Scientist: The target is a BON domain-containing protein from Actinoplanes missouriensis: MRLTLASIAAAGEAITGNDAEEMISSIRAAFAAESEIEHVSVRIRTGFIAVGIFTVAAETARTNSCIRGVLERLGFANYSIRNVPLPEVVLEENSR

The starting binder is a nanobody: QVQLQESGGGLVQAGGSLRLSCTVSGRTSFIFTLGWFRQAAGKGREFVAAMNWVSGTTYHTDSVKGRFTISKDSAKNTMYLQMNSLKPEDTAVYYCAHSFSLTRPRDESSYKNWGQGTQVTVSS

The predicted pose of the binder on its target:
Amino acid sequence: MRLTLASIAAAGEAITGNDAEEMISSIRAAFAAESEIEHVSVRIRTGFIAVGIFTVAAETARTNSCIRGVLERLGFANYSIRNVPLPEVVLEENSR
Amino acid sequence: QVQLQESGGGLVQAGGSLRLSCTVSGRTSFIFTLGWFRQAAGKGREFVAAMNWVSGTTYHTDSVKGRFTISKDSAKNTMYLQMNSLKPEDTAVYYCAHSFSLTRPRDESSYKNWGQGTQVTVSS
Repeated sequence: MRLTLASIAAAGEAITGNDAEEMISSIRAAFAAESEIEHVSVRIRTGFIAVGIFTVAAETARTNSCIRGVLERLGFANYSIRNVPLPEVVLEENSR
Repeated sequence: QVQLQESGGGLVQAGGSLRLSCTVSGRTSFIFTLGWFRQAAGKGREFVAAMNWVSGTTYHTDSVKGRFTISKDSAKNTMYLQMNSLKPEDTAVYYCAHSFSLTRPRDESSYKNWGQGTQVTVSS
């Protein structure tokens, strides 16, 4: 399982309440259409939307291309993608 | 906040054409879905057409398919409704609206921001 983080730039105040739920639901639905994606977490913050994307594939280039495709289809033009290094996950597994 | 302004309404004879415009202003980074609704006198507001702002995917109610075309000009932040072969039944106040939903483009309750409306009158 691999984690990739996307940060989507947003101007203005944070969206809250039912509007935030609808926006989160729409983002999740767009990612759920991709077979490579196991899970997505979405948080709306002042100034940006944080998206955590969990995949089974290890190939960074393929994962990033998939995520860019989804974000662009959603209409997001200003975002960054960062792949999370694996060493901390290995250490946690060894704690048993 | 998203703000919406309609224009282009008016009086037209049956069989004629009009193009409505909806200019989007304010915070525009998260335009997922824009839609057109209409309300005839004494009736509820009904769905006409909608689009996903970036992908260009479009939706139409059955009674306007083939006659109405929804489009956009991204540089002007403007959505259009080209209405051809107009019928007296198309007479209504037309509203543009914005939704954060990609999955409920036809559902009026998913639309959070609305324009003030523009009158379209089709005479027989």

How does it sit?

Colleague: Largely on CDR1 and CDR3, with residues numbered sequentially rather than by an antibody scheme. In CDR1, F30 packs against the target's A10, M23, I49 and F76, and F32 shares M23 and F76. V54 in CDR2 rests on target G75. CDR3 lies along a target helix: F100 covers its D19, E22 and M23 plus the nearby loop residue I15, while L102 meets target S26 and L74. Both hydrogen-bond to that serine through their backbones. Binder S101 touches target E22, with which R104 forms a salt bridge. All the structures and outcomes we discuss are model predictions, untested by experiment.

Scientist: What does S29F/I31T/N52Y do?

Colleague: It ranks worse. In the parent, meaning the best design so far, S29 only grazes target A11, and I31 and N52 make no lasting contact. The variant has no reliable pose, so contacts leave the drop unexplained.

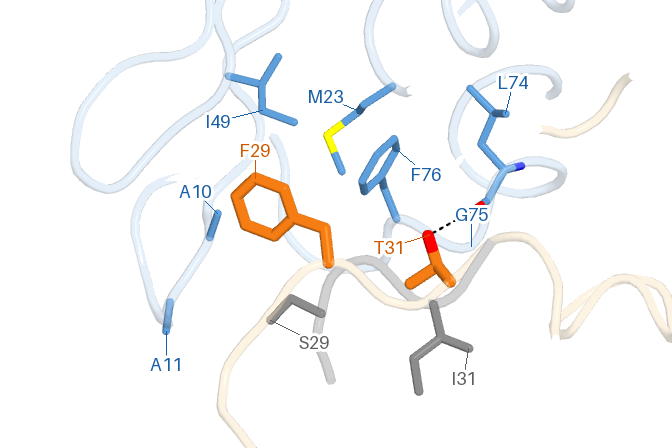
S29F and I31T near target A10, A11 and F76, with old side chains gray, new ones orange and target residues blue. Each close-up shows one of several predicted models, with close polar atoms joined by dashes; only those that persist from model to model count as bonds in the text.

Scientist: And S55R/F100W/S101L?

Colleague: Predicted affinity decreases, and the placement becomes uncertain. S55 has no regular partner to lose, but tryptophan may be too bulky where F100 fits against target I15 and M23, and leucine at 101 puts a nonpolar group beside the target's charged E22.

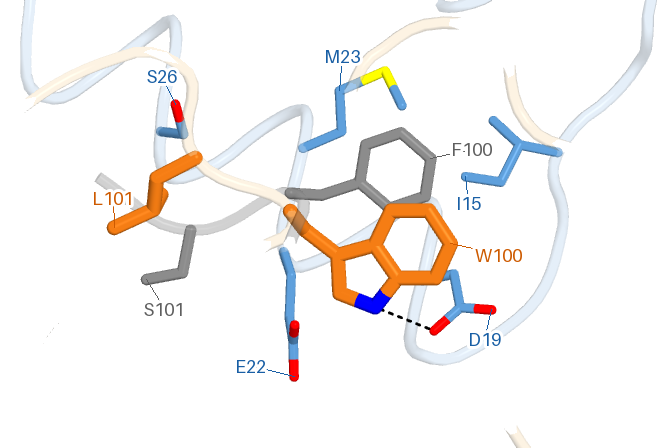
F100W and S101L with target I15, D19, E22 and M23.

Scientist: How about F30L/F32Y/N52S/V54R, across CDR1 and CDR2?

Colleague: That ranks worse, with no dependable pose. It alters both phenylalanines covering target M23 and F76, and puts a long, charged side chain where V54 meets target G75. Disturbed hydrophobic packing is plausible, but no single substitution can be blamed.

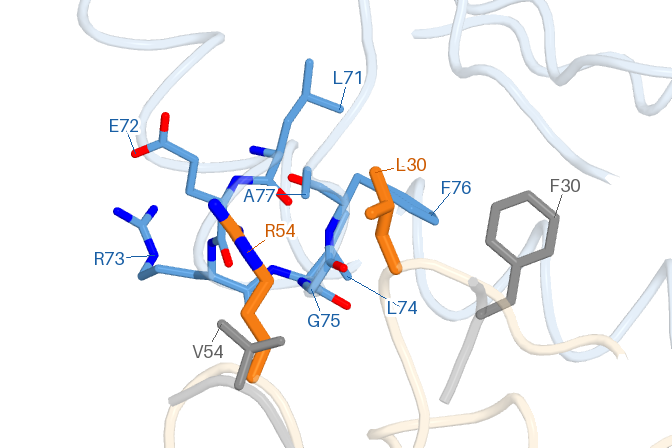
F30L and V54R, overlaid on the parent's pose, near target R73, G75 and F76.

Scientist: What happens with V54Q/F100R/S101K/R104K?

Colleague: Predicted affinity decreases sharply. Positive charge might seem suited to the target's D19 and E22, but arginine removes the F100 ring from target M23, and lysine may not reproduce the R104 salt bridge. The new arrangement is unresolved, so this is inference.

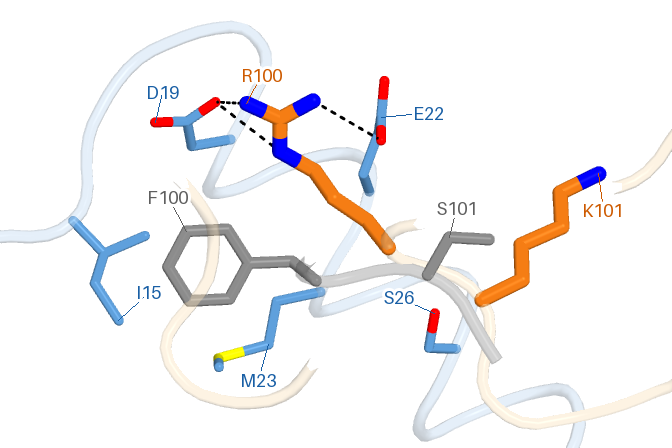
F100R and S101K beside target D19, E22 and M23.

Scientist: And N52Y/T103I?

Colleague: The variant ranks worse and cannot be placed with confidence. Neither N52 nor T103 holds the target steadily in the parent, so no lost contact accounts for it.

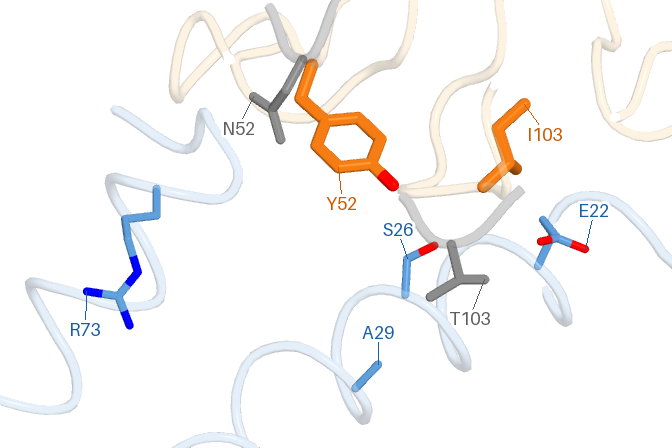
N52Y and T103I, superimposed on the parent's pose, with target E22, S26, A29 and R73.

Scientist: What about R27W/I31R/L102N/K112S?

Colleague: It ranks far worse, without a trustworthy pose. Binder R27 and I31 have no stable contacts, and K112 only brushes target D19. The clearest chemical cost is probably at 102, where polar asparagine replaces a leucine packed against target L74.

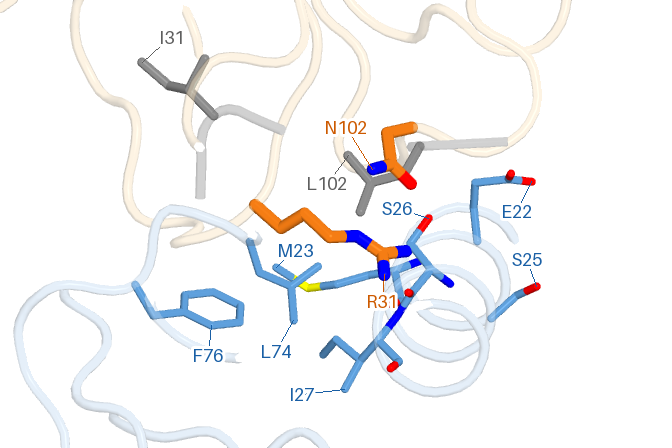
I31R and L102N, overlaid on the parent's pose, near target M23, S26 and L74.

Scientist: How does N52F/L102I/P105V fare?

Colleague: It ranks better and becomes the parent. I102 keeps the backbone hydrogen bond to target S26 and the packing on L74, and also reaches the target's A30. Target I15 passes from binder F100 to F30. Positions 52 and 105 lack steady contacts before and after. The branched isoleucine may fit the helix well in this pose, though the three substitutions share the credit.

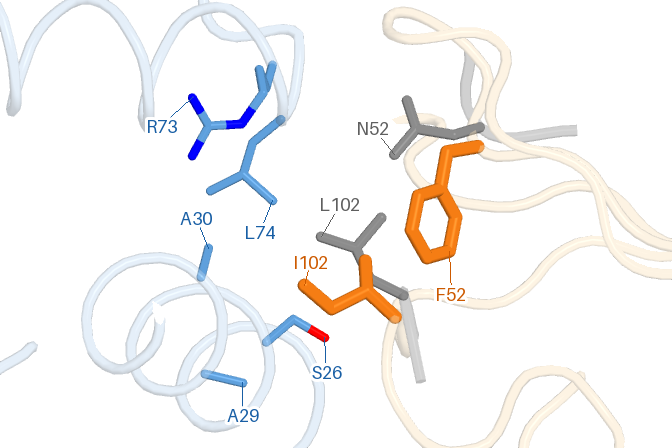
L102I and N52F with target S26, A30, R73 and L74.

Scientist: From that parent, what does F32W/F100S/T103S give?

Colleague: A large decrease in predicted affinity, and no settled pose. F32 in this parent packs against target M23, S26, L74 and F76, where tryptophan may be crowded. Serine at 100 gives up the ring lying along the helix. T103 only skims target A29, so it has less to lose.

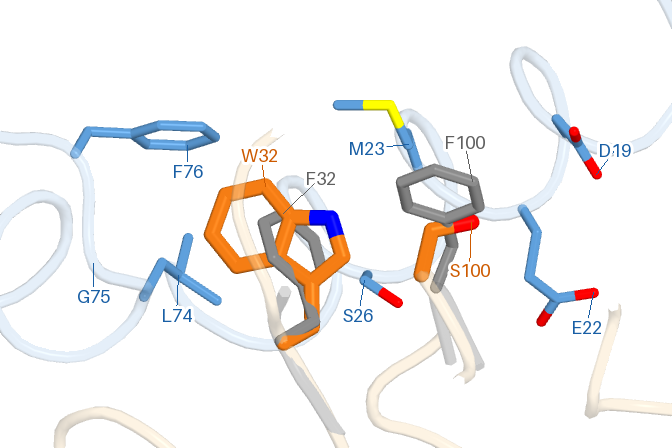
F32W and F100S, placed on the parent's pose, with target E22, M23, L74 and F76.

Scientist: And S101N/I102Y/K112M?

Colleague: That ranks far worse. The parent's S101 hydrogen-bonds to target E22, which asparagine could also do, and K112 is marginal. Tyrosine may be too large for the space I102 fills between target S26, A30 and L74, but no reliable pose confirms it.

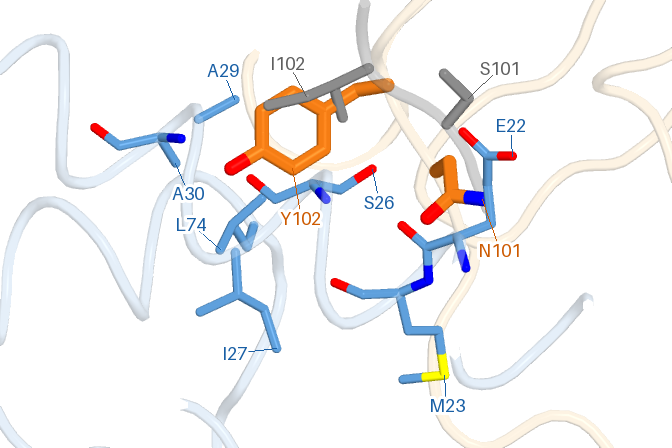
I102Y and S101N, overlaid on the parent's pose, near target E22, S26, A30 and L74.

Scientist: What about S29F/I102L?

Colleague: Predicted affinity decreases steeply. F29 packs on target A10, where serine only grazed A11 and G75, and binder F100 regains target I15. L102 keeps its backbone bond to target S26 but loses A30 and L74. In this pose, the new ring may gain too little to offset that.

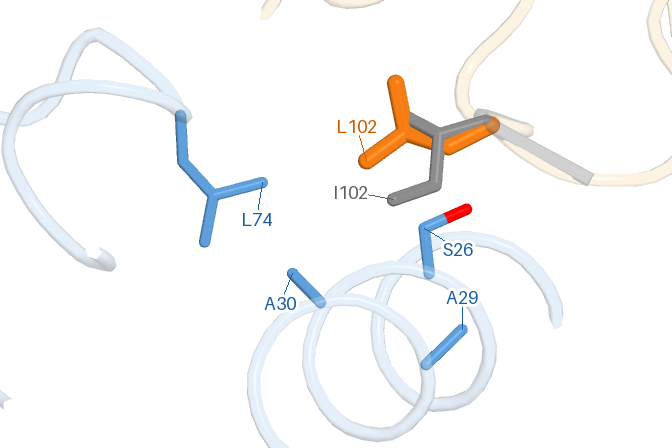
I102L beside target S26, A29, A30 and L74.

Scientist: And F100I/I102L/R104K, all in CDR3?

Colleague: It ranks much worse, and its position is unclear. The substitutions look conservative, yet together they alter the ring on target M23, the packing on A30 and L74, and the salt bridge to E22. Shape may matter here as much as chemical class.

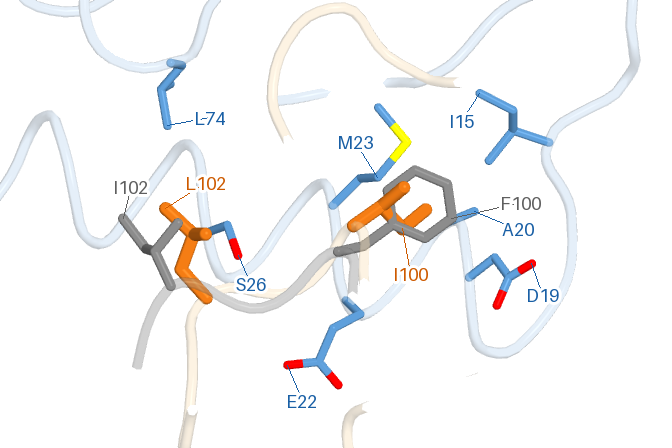
I102L and F100I, superimposed on the parent's pose, with target D19, M23, S26 and L74.

Scientist: How does R27L/F32H/I102V/R104I come out?

Colleague: Far worse in rank, with no credible pose. In this parent, R27 forms a salt bridge with target E13, as R104 does with E22, and nonpolar replacements can make neither. The smaller side chains at 32 and 102 probably also cover target L74 less well.

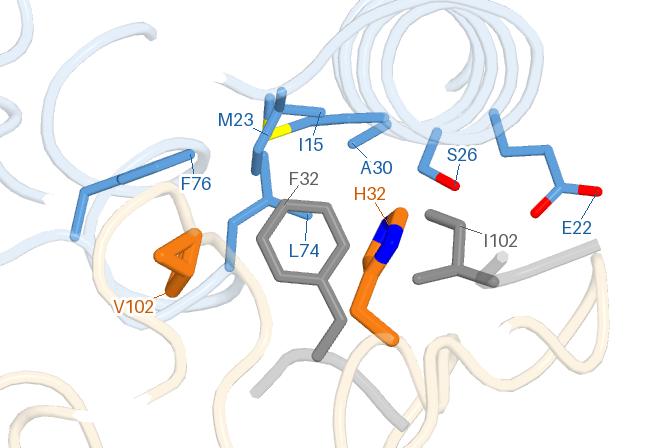
F32H and I102V near target M23, S26, A30 and L74.

Scientist: What does F30Y/I102Y do?

Colleague: Predicted affinity decreases greatly. F30 sits among target A10, I15, M23 and F76, a nonpolar patch where a hydroxyl might lack a partner. Tyrosine could also crowd position 102. With the pose undetermined, either could be responsible.

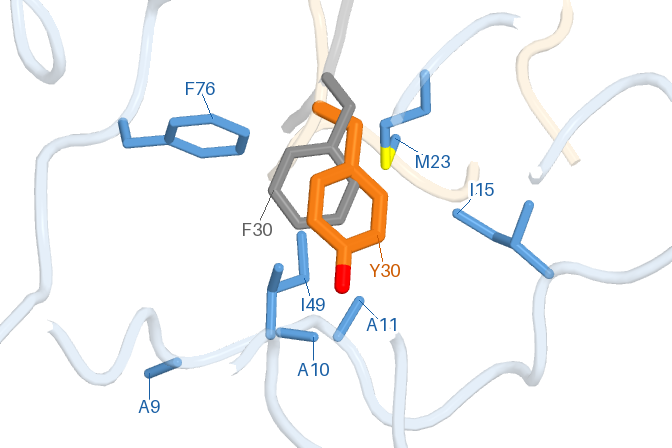
F30Y with target A10, I15, M23 and F76.

Scientist: And F30V/T103Y?

Colleague: This ranks far worse and has no clear placement. Valine probably cannot fill the patch that F30 occupies, and no other substitution here supplies a ring nearby. Tyrosine also adds bulk where T103 scarcely meets target A29.

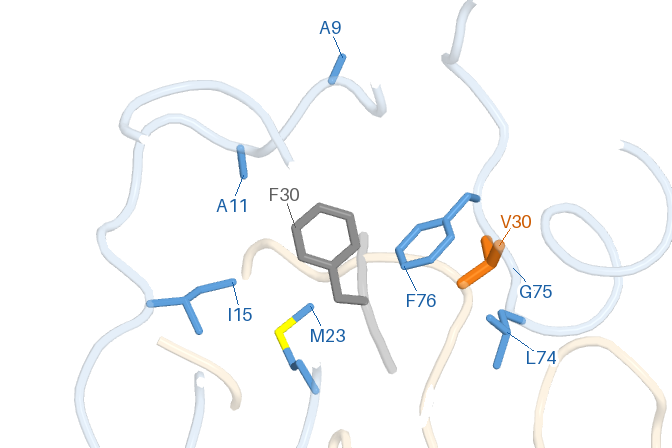
F30V, overlaid on the parent's pose, near target I15, M23 and F76.

Scientist: What about R27K/F32L/S101K/I102R?

Colleague: There is a large drop in predicted affinity, and the pose is doubtful. Lysines could in principle pair with target E13 and E22. However, leucine removes the F32 ring, and arginine brings charge to where I102 meets target A30 and L74, which may be costly.

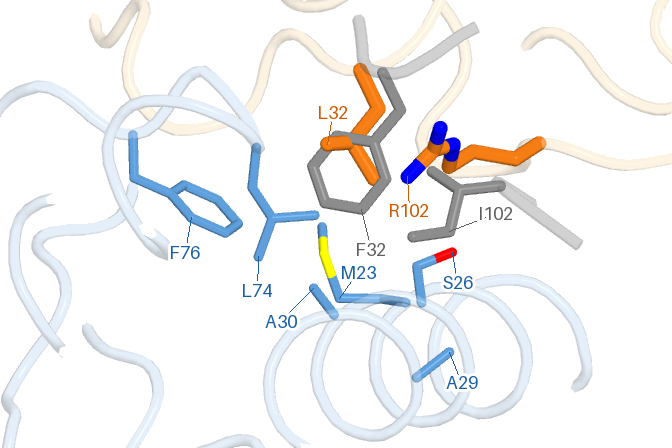
F32L and I102R with target M23, A30, L74 and F76.

Scientist: And S29F/F30S/V54N/S101N?

Colleague: It ranks better and is carried forward, with a shifted pose. F29 now packs against target A10, I15, M23, I44 and I49, taking over much of F30's role. S30 hydrogen-bonds to the backbone of target A11 through both its own backbone and its side chain. Binder I31 gains target A10, M23 and I49, while F32 leaves M23, S26 and F76. N101 keeps the hydrogen bond to target E22, and N54 only brushes G75 and F76, where valine packed on R73 and G75.

Both earlier S29F variants keep F30, so my inference is that this patch has room for one ring, and F29 can settle in once F30 is gone. No variant isolates that swap.

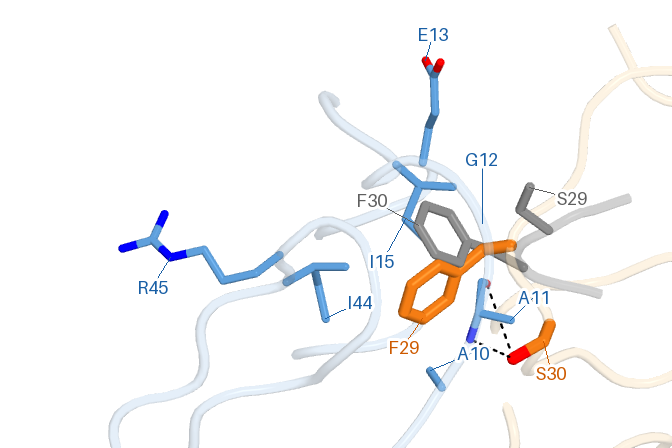
S29F and F30S, with the old binder laid onto the new pose, near target A10, A11, I15 and I44.

Scientist: From there, what does S30K/I102L do?

Colleague: Predicted affinity increases, and both substitutions are kept. K30 loses serine's side-chain hydrogen bond but retains the backbone bond and packing with target A11. L102 keeps its bond to target S26 and its contact with F76, while giving up L74. Binder R27 gains a salt bridge to target D19, T28 hydrogen-bonds to the backbone of target E13, and F29 packs on that glutamate. Meanwhile, binder F52 leaves target F76, and K112 loses its salt bridge to target E22.

The gain may come from CDR1 seating more closely. I102L also appears in variants that rank far worse, so its value may depend on the pose, or K30 may carry it.

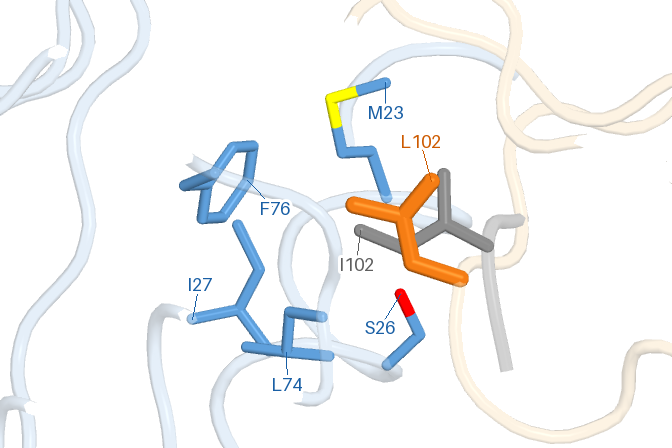
I102L with target M23, S26, L74 and F76.

Scientist: Which design is best overall?

Colleague: That last variant, which ranks far better than the start and has a confidently predicted interface. It carries S29F/F30K/N52F/V54N/S101N/P105V, with leucine restored at 102: QVQLQESGGGLVQAGGSLRLSCTVSGRTFKIFTLGWFRQAAGKGREFVAAMFWNSGTTYHTDSVKGRFTISKDSAKNTMYLQMNSLKPEDTAVYYCAHSFNLTRVRDESSYKNWGQGTQVTVSS

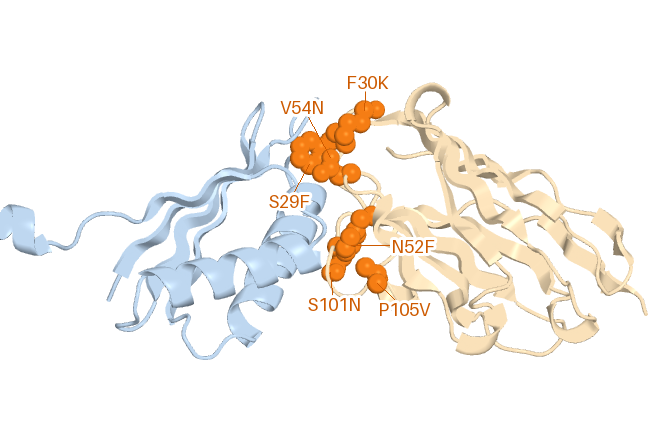
The final complex, with the target pale blue, the binder pale orange and side chains that differ from the start as orange spheres.

Scientist: So what does this target want from a binder?

Colleague: The predictions favor one CDR1 phenylalanine in the hydrophobic patch around target A10, I15, M23, I44 and I49. In the best design that is F29, with I31 packing alongside. Position 30 can then be polar, with its backbone bonded to target A11, while T28 bonds to the backbone of target E13.

Along the helix, they favor phenylalanine at binder position 100 against target M23, a small hydrogen-bonding residue at 101 for target E22, and leucine or isoleucine at 102, depending on the pose, with its backbone bonded to target S26. Arginines at binder positions 27 and 104 pair with target D19 and E22. At the edges, binder F52 covers target L74 and G75, S55 bonds to the G75 backbone, and T103 rests on target S26 and A30.

The predictions argue against replacing F100 or R104, putting aromatic, polar or charged residues at 102, adding a ring at 29 while F30 remains, or removing F30 with nothing to take its place. Since every variant combines substitutions, these are patterns rather than isolated effects.